# Fitting a nanobody to an acidic strand surface of a heat-shock protein

This site on a Thermaceae heat-shock protein poses a mixed chemical problem. Its strands and loops place leucines and alanines among glutamates and an aspartate, so a binder has to cover nonpolar surface while leaving the nearby carboxylates with water or polar partners.

Target sequence: MLEPLDRLETLRKLRELQRRLAELTYQLTGEEVAAWAPPVDVLEEEEAYVLLVDVPGVRPEDLELLEEGSVLTLAGVRHPLPGTYLQEERPYGVFRRTLHLPGPVEEGSAKATLRNGVLEIRLKKAPAKALPL

Starting nanobody (VHH): EVQLQESGGGLVQAGGSLRLSCAASGSIPAGSRTGWYRQAPGKQREVVAVIYSFGPTDYVDSVKGRFTISRDNAKNTVYLQMNSLKPEDTAVYYCNVRSFFEGVPDEWGKGTLVTVSS

Modelled complex:
Amino acid sequence: MLEPLDRLETLRKLRELQRRLAELTYQLTGEEVAAWAPPVDVLEEEEAYVLLVDVPGVRPEDLELLEEGSVLTLAGVRHPLPGTYLQEERPYGVFRRTLHLPGPVEEGSAKATLRNGVLEIRLKKAPAKALPL
Amino acid sequence: EVQLQESGGGLVQAGGSLRLSCAASGSIPAGSRTGWYRQAPGKQREVVAVIYSFGPTDYVDSVKGRFTISRDNAKNTVYLQMNSLKPEDTAVYYCNVRSFFEGVPDEWGKGTLVTVSS
Repeated sequence: MLEPLDRLETLRKLRELQRRLAELTYQLTGEEVAAWAPPVDVLEEEEAYVLLVDVPGVRPEDLELLEEGSVLTLAGVRHPLPGTYLQEERPYGVFRRTLHLPGPVEEGSAKATLRNGVLEIRLKKAPAKALPL
Repeated sequence: EVQLQESGGGLVQAGGSLRLSCAASGSIPAGSRTGWYRQAPGKQREVVAVIYSFGPTDYVDSVKGRFTISRDNAKNTVYLQMNSLKPEDTAVYYCNVRSFFEGVPDEWGKGTLVTVSS
């Protein structure tokens, strides 16, 4: 009984601190700060990299993928369902995850599907001497 | 379905400026970015500048500091401001919308010719 209530209060405090830090950073720099980062697996195939990203509850229109050589940035937003919350553990708001791949990818080759809250991103490998934009 | 229409190309002397426009009609797909590409005679089409839906931009090195990509959401139009033009910027410039989601085809404009004379 007391242990679940103490944990919930601690989680609320952590989320409140995260929101205050994001707000301060926006006030100082004008740049939105990520409130959370999705878990990511990276698989390597012979000619591709495959990313599996857990983004349950994120809509396709709220996702963005930036590519810079061997660096990928997945960004977006997860919107909370409106309501009166009795327990609130899921992170919401702006998210970002930056990944460094072992090698460069072909520009514009990323193709993704979103199914069951998992974003699968497939990227073609580029030759090691391929230049960025 | 998205249709793209470029405008603003023409003949300009070296050191001059042009602004290209890419007007989009229809719904832009989820996961999309808008870009300007160019193709000089006998060369492969190359990316010049891109603007992502959340606002970030990127440029090929040869145009950094001279070209600026921007978007007017009210007009559903993306611009390429080209300053300090050089003869090597001569090309057909194409507007493109590309989604990273599978099954969404790339959309291309028909292109607009930019000629920079010395």

All structures and outcomes here are computed, and none is confirmed by experiment. Numbering runs sequentially along each chain and follows no antibody scheme. Each step modifies the reference, meaning the best design so far, beginning with the starting nanobody.

## Step 1: R33Y + S53R + F101W

Versus the reference, R33Y + S53R + F101W is predicted to bind worse. In CDR1, Arg33 forms a salt bridge with target Glu107, whereas Tyr33 only grazes the surface. Arg53 in CDR2 trades serine's side-chain hydrogen bond to target Glu64 for bonds to the backbone of Glu61 and Leu63. Trp101 in CDR3 extends its packing to target Leu63, Thr113, Leu114 and Leu119. The lost charge pair may outweigh these gains, but no replacement is tested alone.

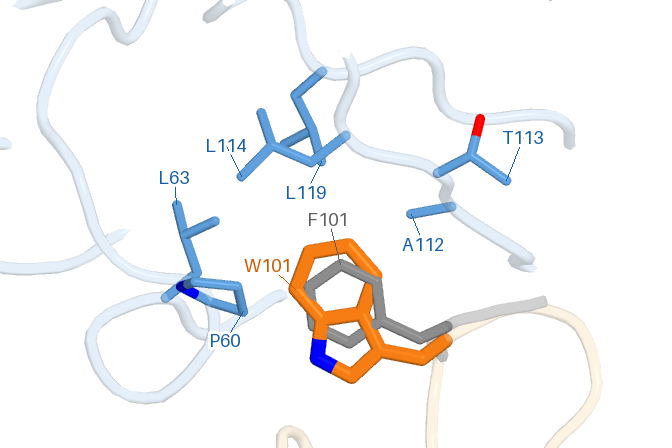
F101W beside target Pro60, Leu114 and Leu119, with the old side chain gray, the new one orange and target residues blue. In every panel, a dashed line is a polar contact in that particular model; the discussion ignores those that don't recur across predictions.

## Step 2: R98V + F100V

The R98V + F100V variant is predicted to be a far weaker binder than the reference. In the reference CDR3, Arg98 pairs with target Glu107, while Phe100 lies against target Leu63, Glu64, Leu65 and Ala112. The variant cannot be placed reliably on the target. Valine has neither arginine's charge nor phenylalanine's reach, and either loss could matter.

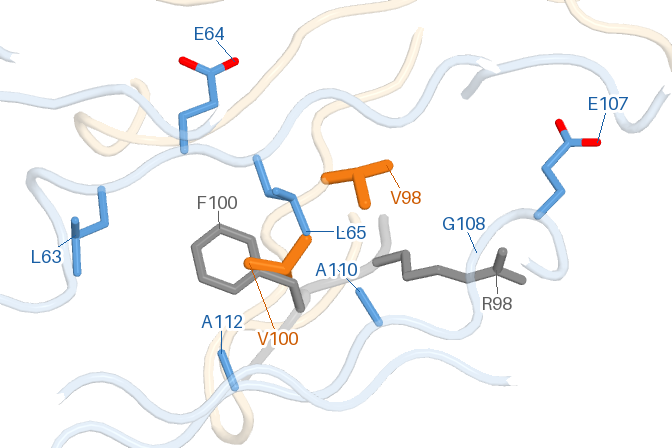
R98V + F100V with target Leu63, Leu65, Glu107 and Ala112.

## Step 3: G31V + F100M

In the G31V + F100M variant, modelled recognition of the target is far poorer. Gly31 in CDR1 originally brushes target Pro60 and Leu63, and valine adds a branched side chain there. Methionine replaces the binder's Phe100 ring with a flexible nonpolar chain. No dependable complex emerges, and this step cannot separate the two effects.

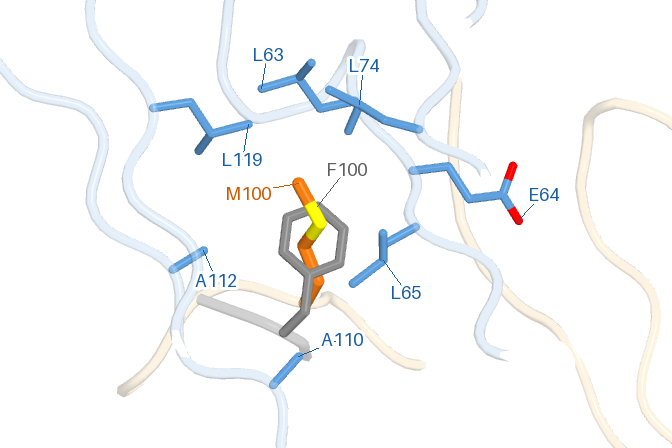
F100M among target Leu63, Leu65, Leu74 and Leu119.

## Step 4: Y52H + F100G + F101Y

The Y52H + F100G + F101Y variant is computed to engage the target much less strongly than the reference, and its placement is uncertain. Histidine shrinks the CDR2 ring that rests on target Glu64 and Leu66. Glycine deletes the binder's Phe100 side chain, and Tyr101 adds a hydroxyl to a ring that meets target Pro60 and Ala112. Reduced nonpolar burial is a plausible shared cause.

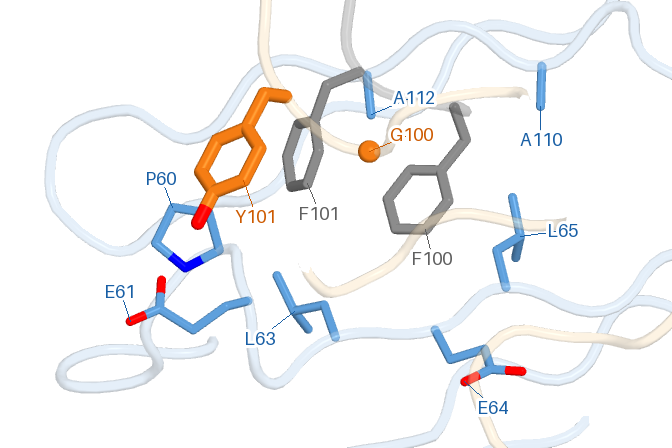
F100G + F101Y laid onto the earlier design's pose, near target Pro60, Leu63, Leu65 and Ala112.

## Step 5: S53G + Y59M + F101R

Following S53G + Y59M + F101R, the target is expected to be bound far worse than by the reference. Glycine removes the hydroxyl that bonds to target Glu64, and arginine brings charge where Phe101 meets the target's nonpolar Pro60 and Ala112. Binder Tyr59 has no persistent target contact to lose. With no trustworthy bound structure, the cause remains open.

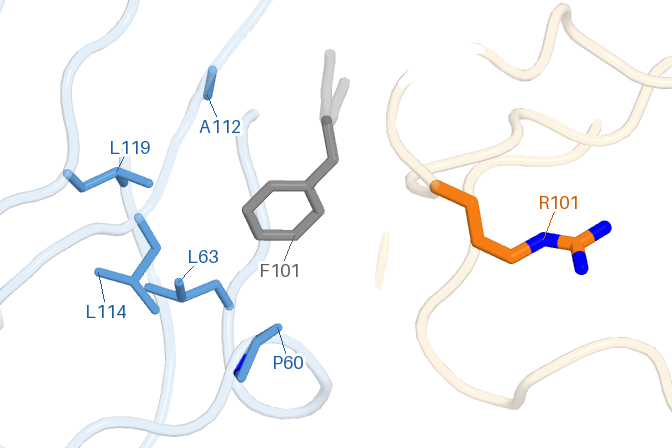
F101R laid onto the earlier design's pose, near target Pro60, Ala112 and Leu119.

## Step 6: A30H

Predicted binding after A30H deteriorates sharply, and no clear binding mode remains. Ala30 in CDR1 sits against the target's loop residues Pro60 and Glu61. An imidazole may be too large for a spot that accommodates a methyl group.

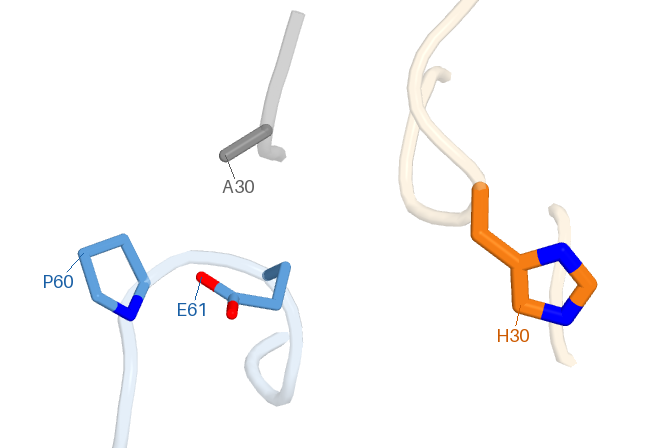
A30H laid onto the earlier design's pose, beside target Pro60 and Glu61.

## Step 7: A30S + F100W

Versus the reference, A30S + F100W is predicted to bind far worse. Serine makes the contact with target Pro60 and Glu61 more polar, while tryptophan enlarges the ring facing target Leu63 and Leu65. Burying a hydroxyl or crowding the strand could be costly, but the complex is too uncertain to tell.

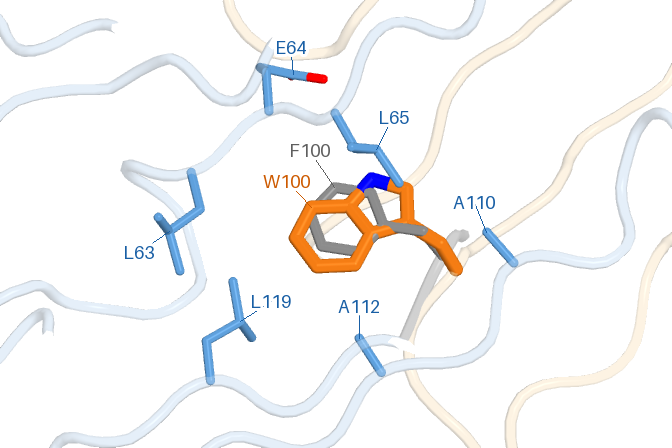
F100W with target Leu63, Leu65, Ala112 and Leu119.

## Step 8: F54Y + F100N + E102T

Built from the reference, F54Y + F100N + E102T is by far the weaker binder in prediction, with no settled orientation. Tyrosine adds a hydroxyl to the ring lying on target Asp62, Glu64 and Gly76, and threonine shortens the side chain beside target Thr113. Asn100 offers a polar amide to a largely nonpolar patch, a possible but unisolated cause. The starting nanobody remains the reference.

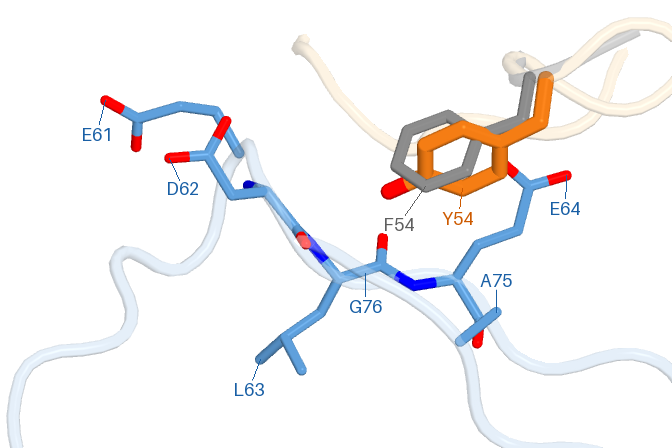
F54Y laid onto the earlier design's pose, near target Asp62, Glu64 and Gly76.

## Step 9: Y52L + D58K + F100M

In the Y52L + D58K + F100M variant, predicted recognition of the target is better. Asp58 in CDR2 sits near the like charge of target Glu68. Lys58 instead lies along target Leu66 to Glu68, hydrogen-bonds to the Glu67 backbone and forms a salt bridge with Glu107. Leu52 keeps tyrosine's partners and adds target Leu65, while Met100 preserves phenylalanine's packing and its backbone bond with target Ala112.

Binder Arg33 also gains a salt bridge with target Glu67, although binder Pro56 leaves target Leu66. Charge reversal is an attractive explanation, but the gain belongs to the set. All three replacements carry forward.

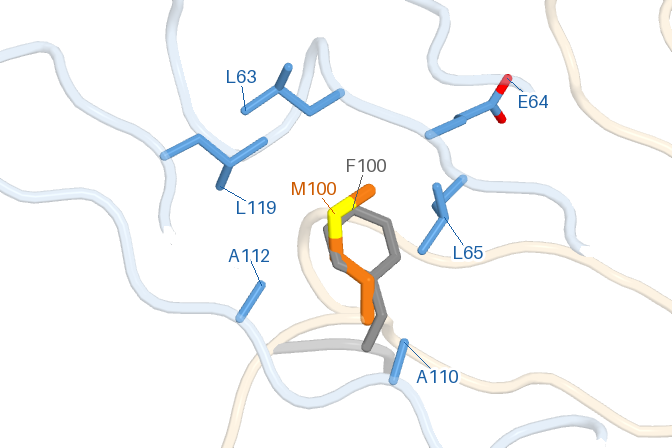
F100M against target Leu63, Glu64, Leu65 and Ala112.

## Step 10: G31V

The G31V variant is modelled to engage the target far less strongly than the new reference. There, binder Gly31 shares a main-chain hydrogen bond with target Pro60; with valine, no reliable complex forms. The close approach probably depends on glycine's small size or backbone freedom. G31V could therefore also account for step 3.

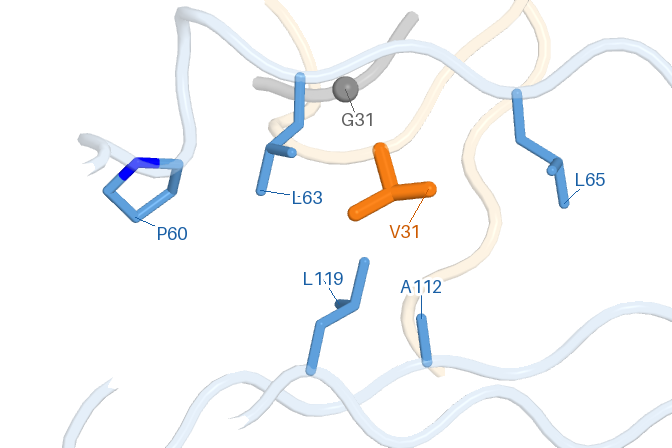
G31V near target Pro60, Leu63 and Leu119.

## Step 11: L52T

Following L52T, the target is expected to be bound better than by the reference. Leu52 packs against target Glu64, Leu65 and Leu66, whereas Thr52 only skims Glu64 and Leu66, so its own contacts do not explain the gain. Nearby, binder Pro56 regains target Leu66, and the Phe54 backbone exchanges a hydrogen bond with target Glu32 for one with Arg96. The smaller residue may let CDR2 settle more favorably, despite some packing lost elsewhere. Thr52 joins the reference.

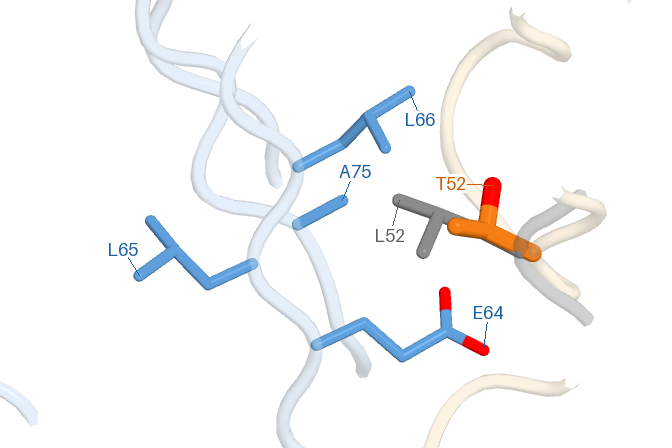
L52T beside target Glu64, Leu65, Leu66 and Ala75.

## Step 12: T52Y + P56L

Computed binding after T52Y + P56L deteriorates greatly. Tyr52 rests on target Glu64 alone, and Leu56 meets target Glu32 in place of proline's partners, Leu66 and Thr73. Binder Val50 also loses target Leu66, and the bond from Phe54 to target Arg96 disappears. Together, the bulkier side chains seem to shift CDR2 away from the strand. Neither is kept.

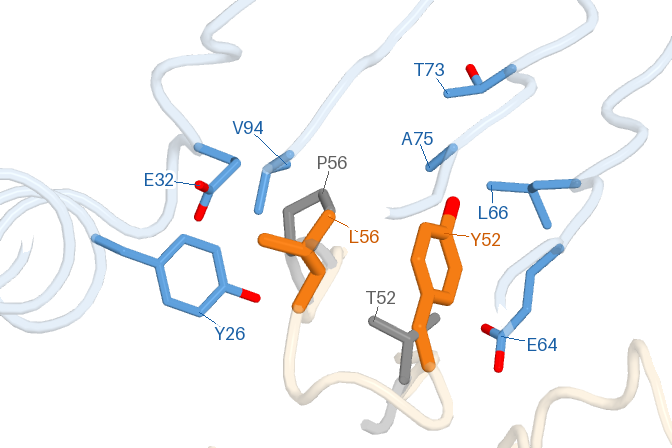
T52Y + P56L, with the old binder laid onto the new pose, near target Glu32, Glu64, Leu66 and Thr73.

## Step 13: S53R + P56S

Versus the reference, S53R + P56S is predicted to bind better. Arg53 gives up serine's side-chain bond to target Glu64 but keeps the backbone one, adding a salt bridge with Asp62 and a hydrogen bond to the Glu61 backbone. Ser56 trades proline's packing for a hydrogen bond to target Arg96, and binder Thr52 now bonds to target Glu64.

A better polar match is the likely reason, and both replacements carry forward. S53R also appears in the unfavorable step 1, so it does not guarantee a gain.

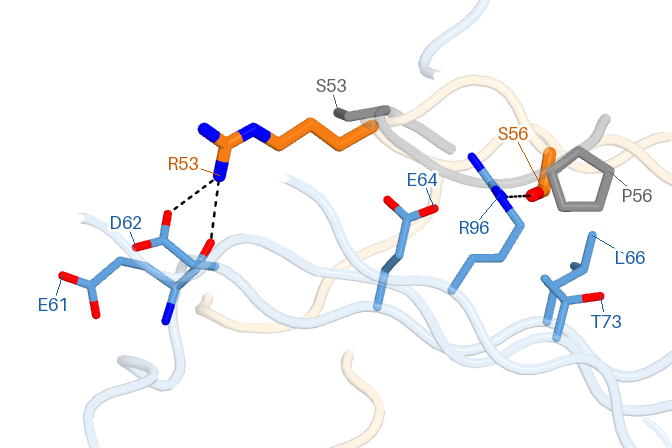
S53R + P56S with target Glu61, Asp62, Glu64 and Arg96.

## Step 14: T52L

The T52L variant is predicted to be a much weaker binder than the updated reference. Leucine still covers target Glu64 and Leu66 but cannot supply threonine's hydrogen bond to Glu64. Binder Lys58 also loses its salt bridges with target Glu67 and Glu107. As in step 11, threonine appears to help position the rest of CDR2.

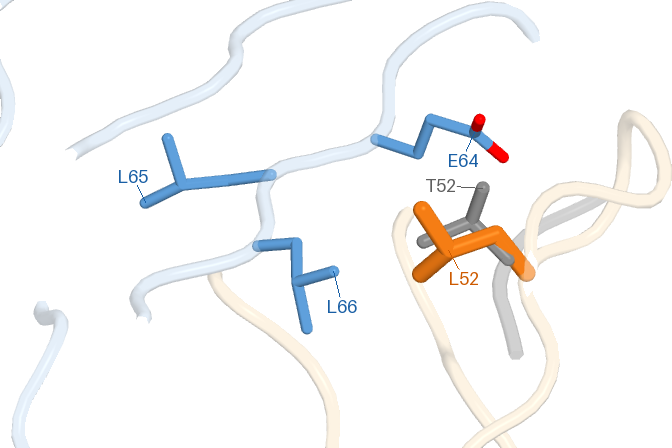
T52L against target Glu64, Leu65 and Leu66.

## Step 15: R98S

In the R98S variant, modelled recognition of the target is poorer. Arg98 pairs with target Glu107 and rests on Gly108, while the short Ser98 makes no lasting contact. The bond from binder Ser56 to target Arg96 also goes. A long cationic side chain seems useful here, and Arg98 stays.

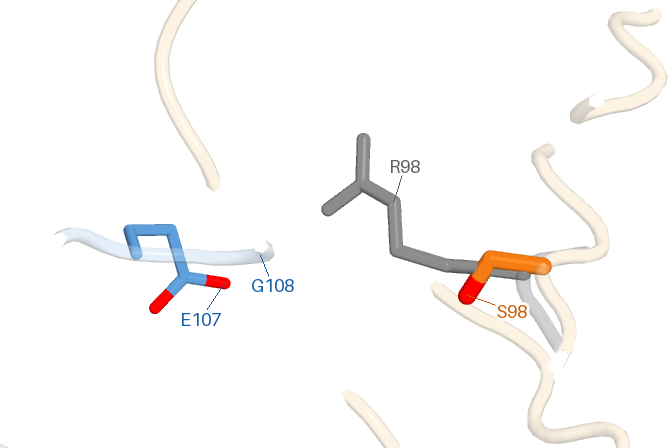
R98S beside target Glu107 and Gly108.

## Final design: Y52T + S53R + P56S + D58K + F100M

The step 13 design is the best overall. It is predicted to bind far better than the starting nanobody, and its interface is modelled with confidence.

Final sequence: EVQLQESGGGLVQAGGSLRLSCAASGSIPAGSRTGWYRQAPGKQREVVAVITRFGSTKYVDSVKGRFTISRDNAKNTVYLQMNSLKPEDTAVYYCNVRSMFEGVPDEWGKGTLVTVSS

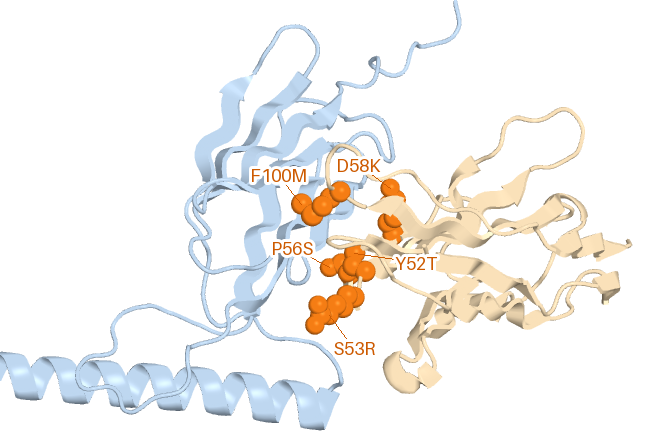
The whole final complex, with the target pale blue, the binder pale orange and side chains that differ from the start as orange spheres.

## What this target wants from a binder

The predictions favor long, positively charged side chains around a nonpolar center. Binder Arg33 and Lys58 pair with target Glu67 and Glu107, Arg98 with target Glu107, Arg53 with target Asp62, and framework Lys64 with target Glu68.

At the center, they favor binder Met100 and Phe101, which together cover target Pro60, Leu63, Leu65, Leu119 and Ile121. Phenylalanine also fits position 100, and methionine's own advantage is never isolated. The backbones of binder residues 100 and 102 bond to target Ala112, while Phe54 covers target Ala75 to Val77.

Where the loops approach closely, small binder residues are preferred: Ala30, Gly31 and Thr52, whose hydroxyl reaches target Glu64. Ser56, introduced with Arg53, offers another hydroxyl to target Arg96.

Single replacements argue against histidine at 30, valine at 31, leucine in place of Thr52 and serine at 98. Combined replacements suggest, less firmly, avoiding an acid at 58, the loss of Arg33, charge at 101, and small, polar or very bulky residues at 100.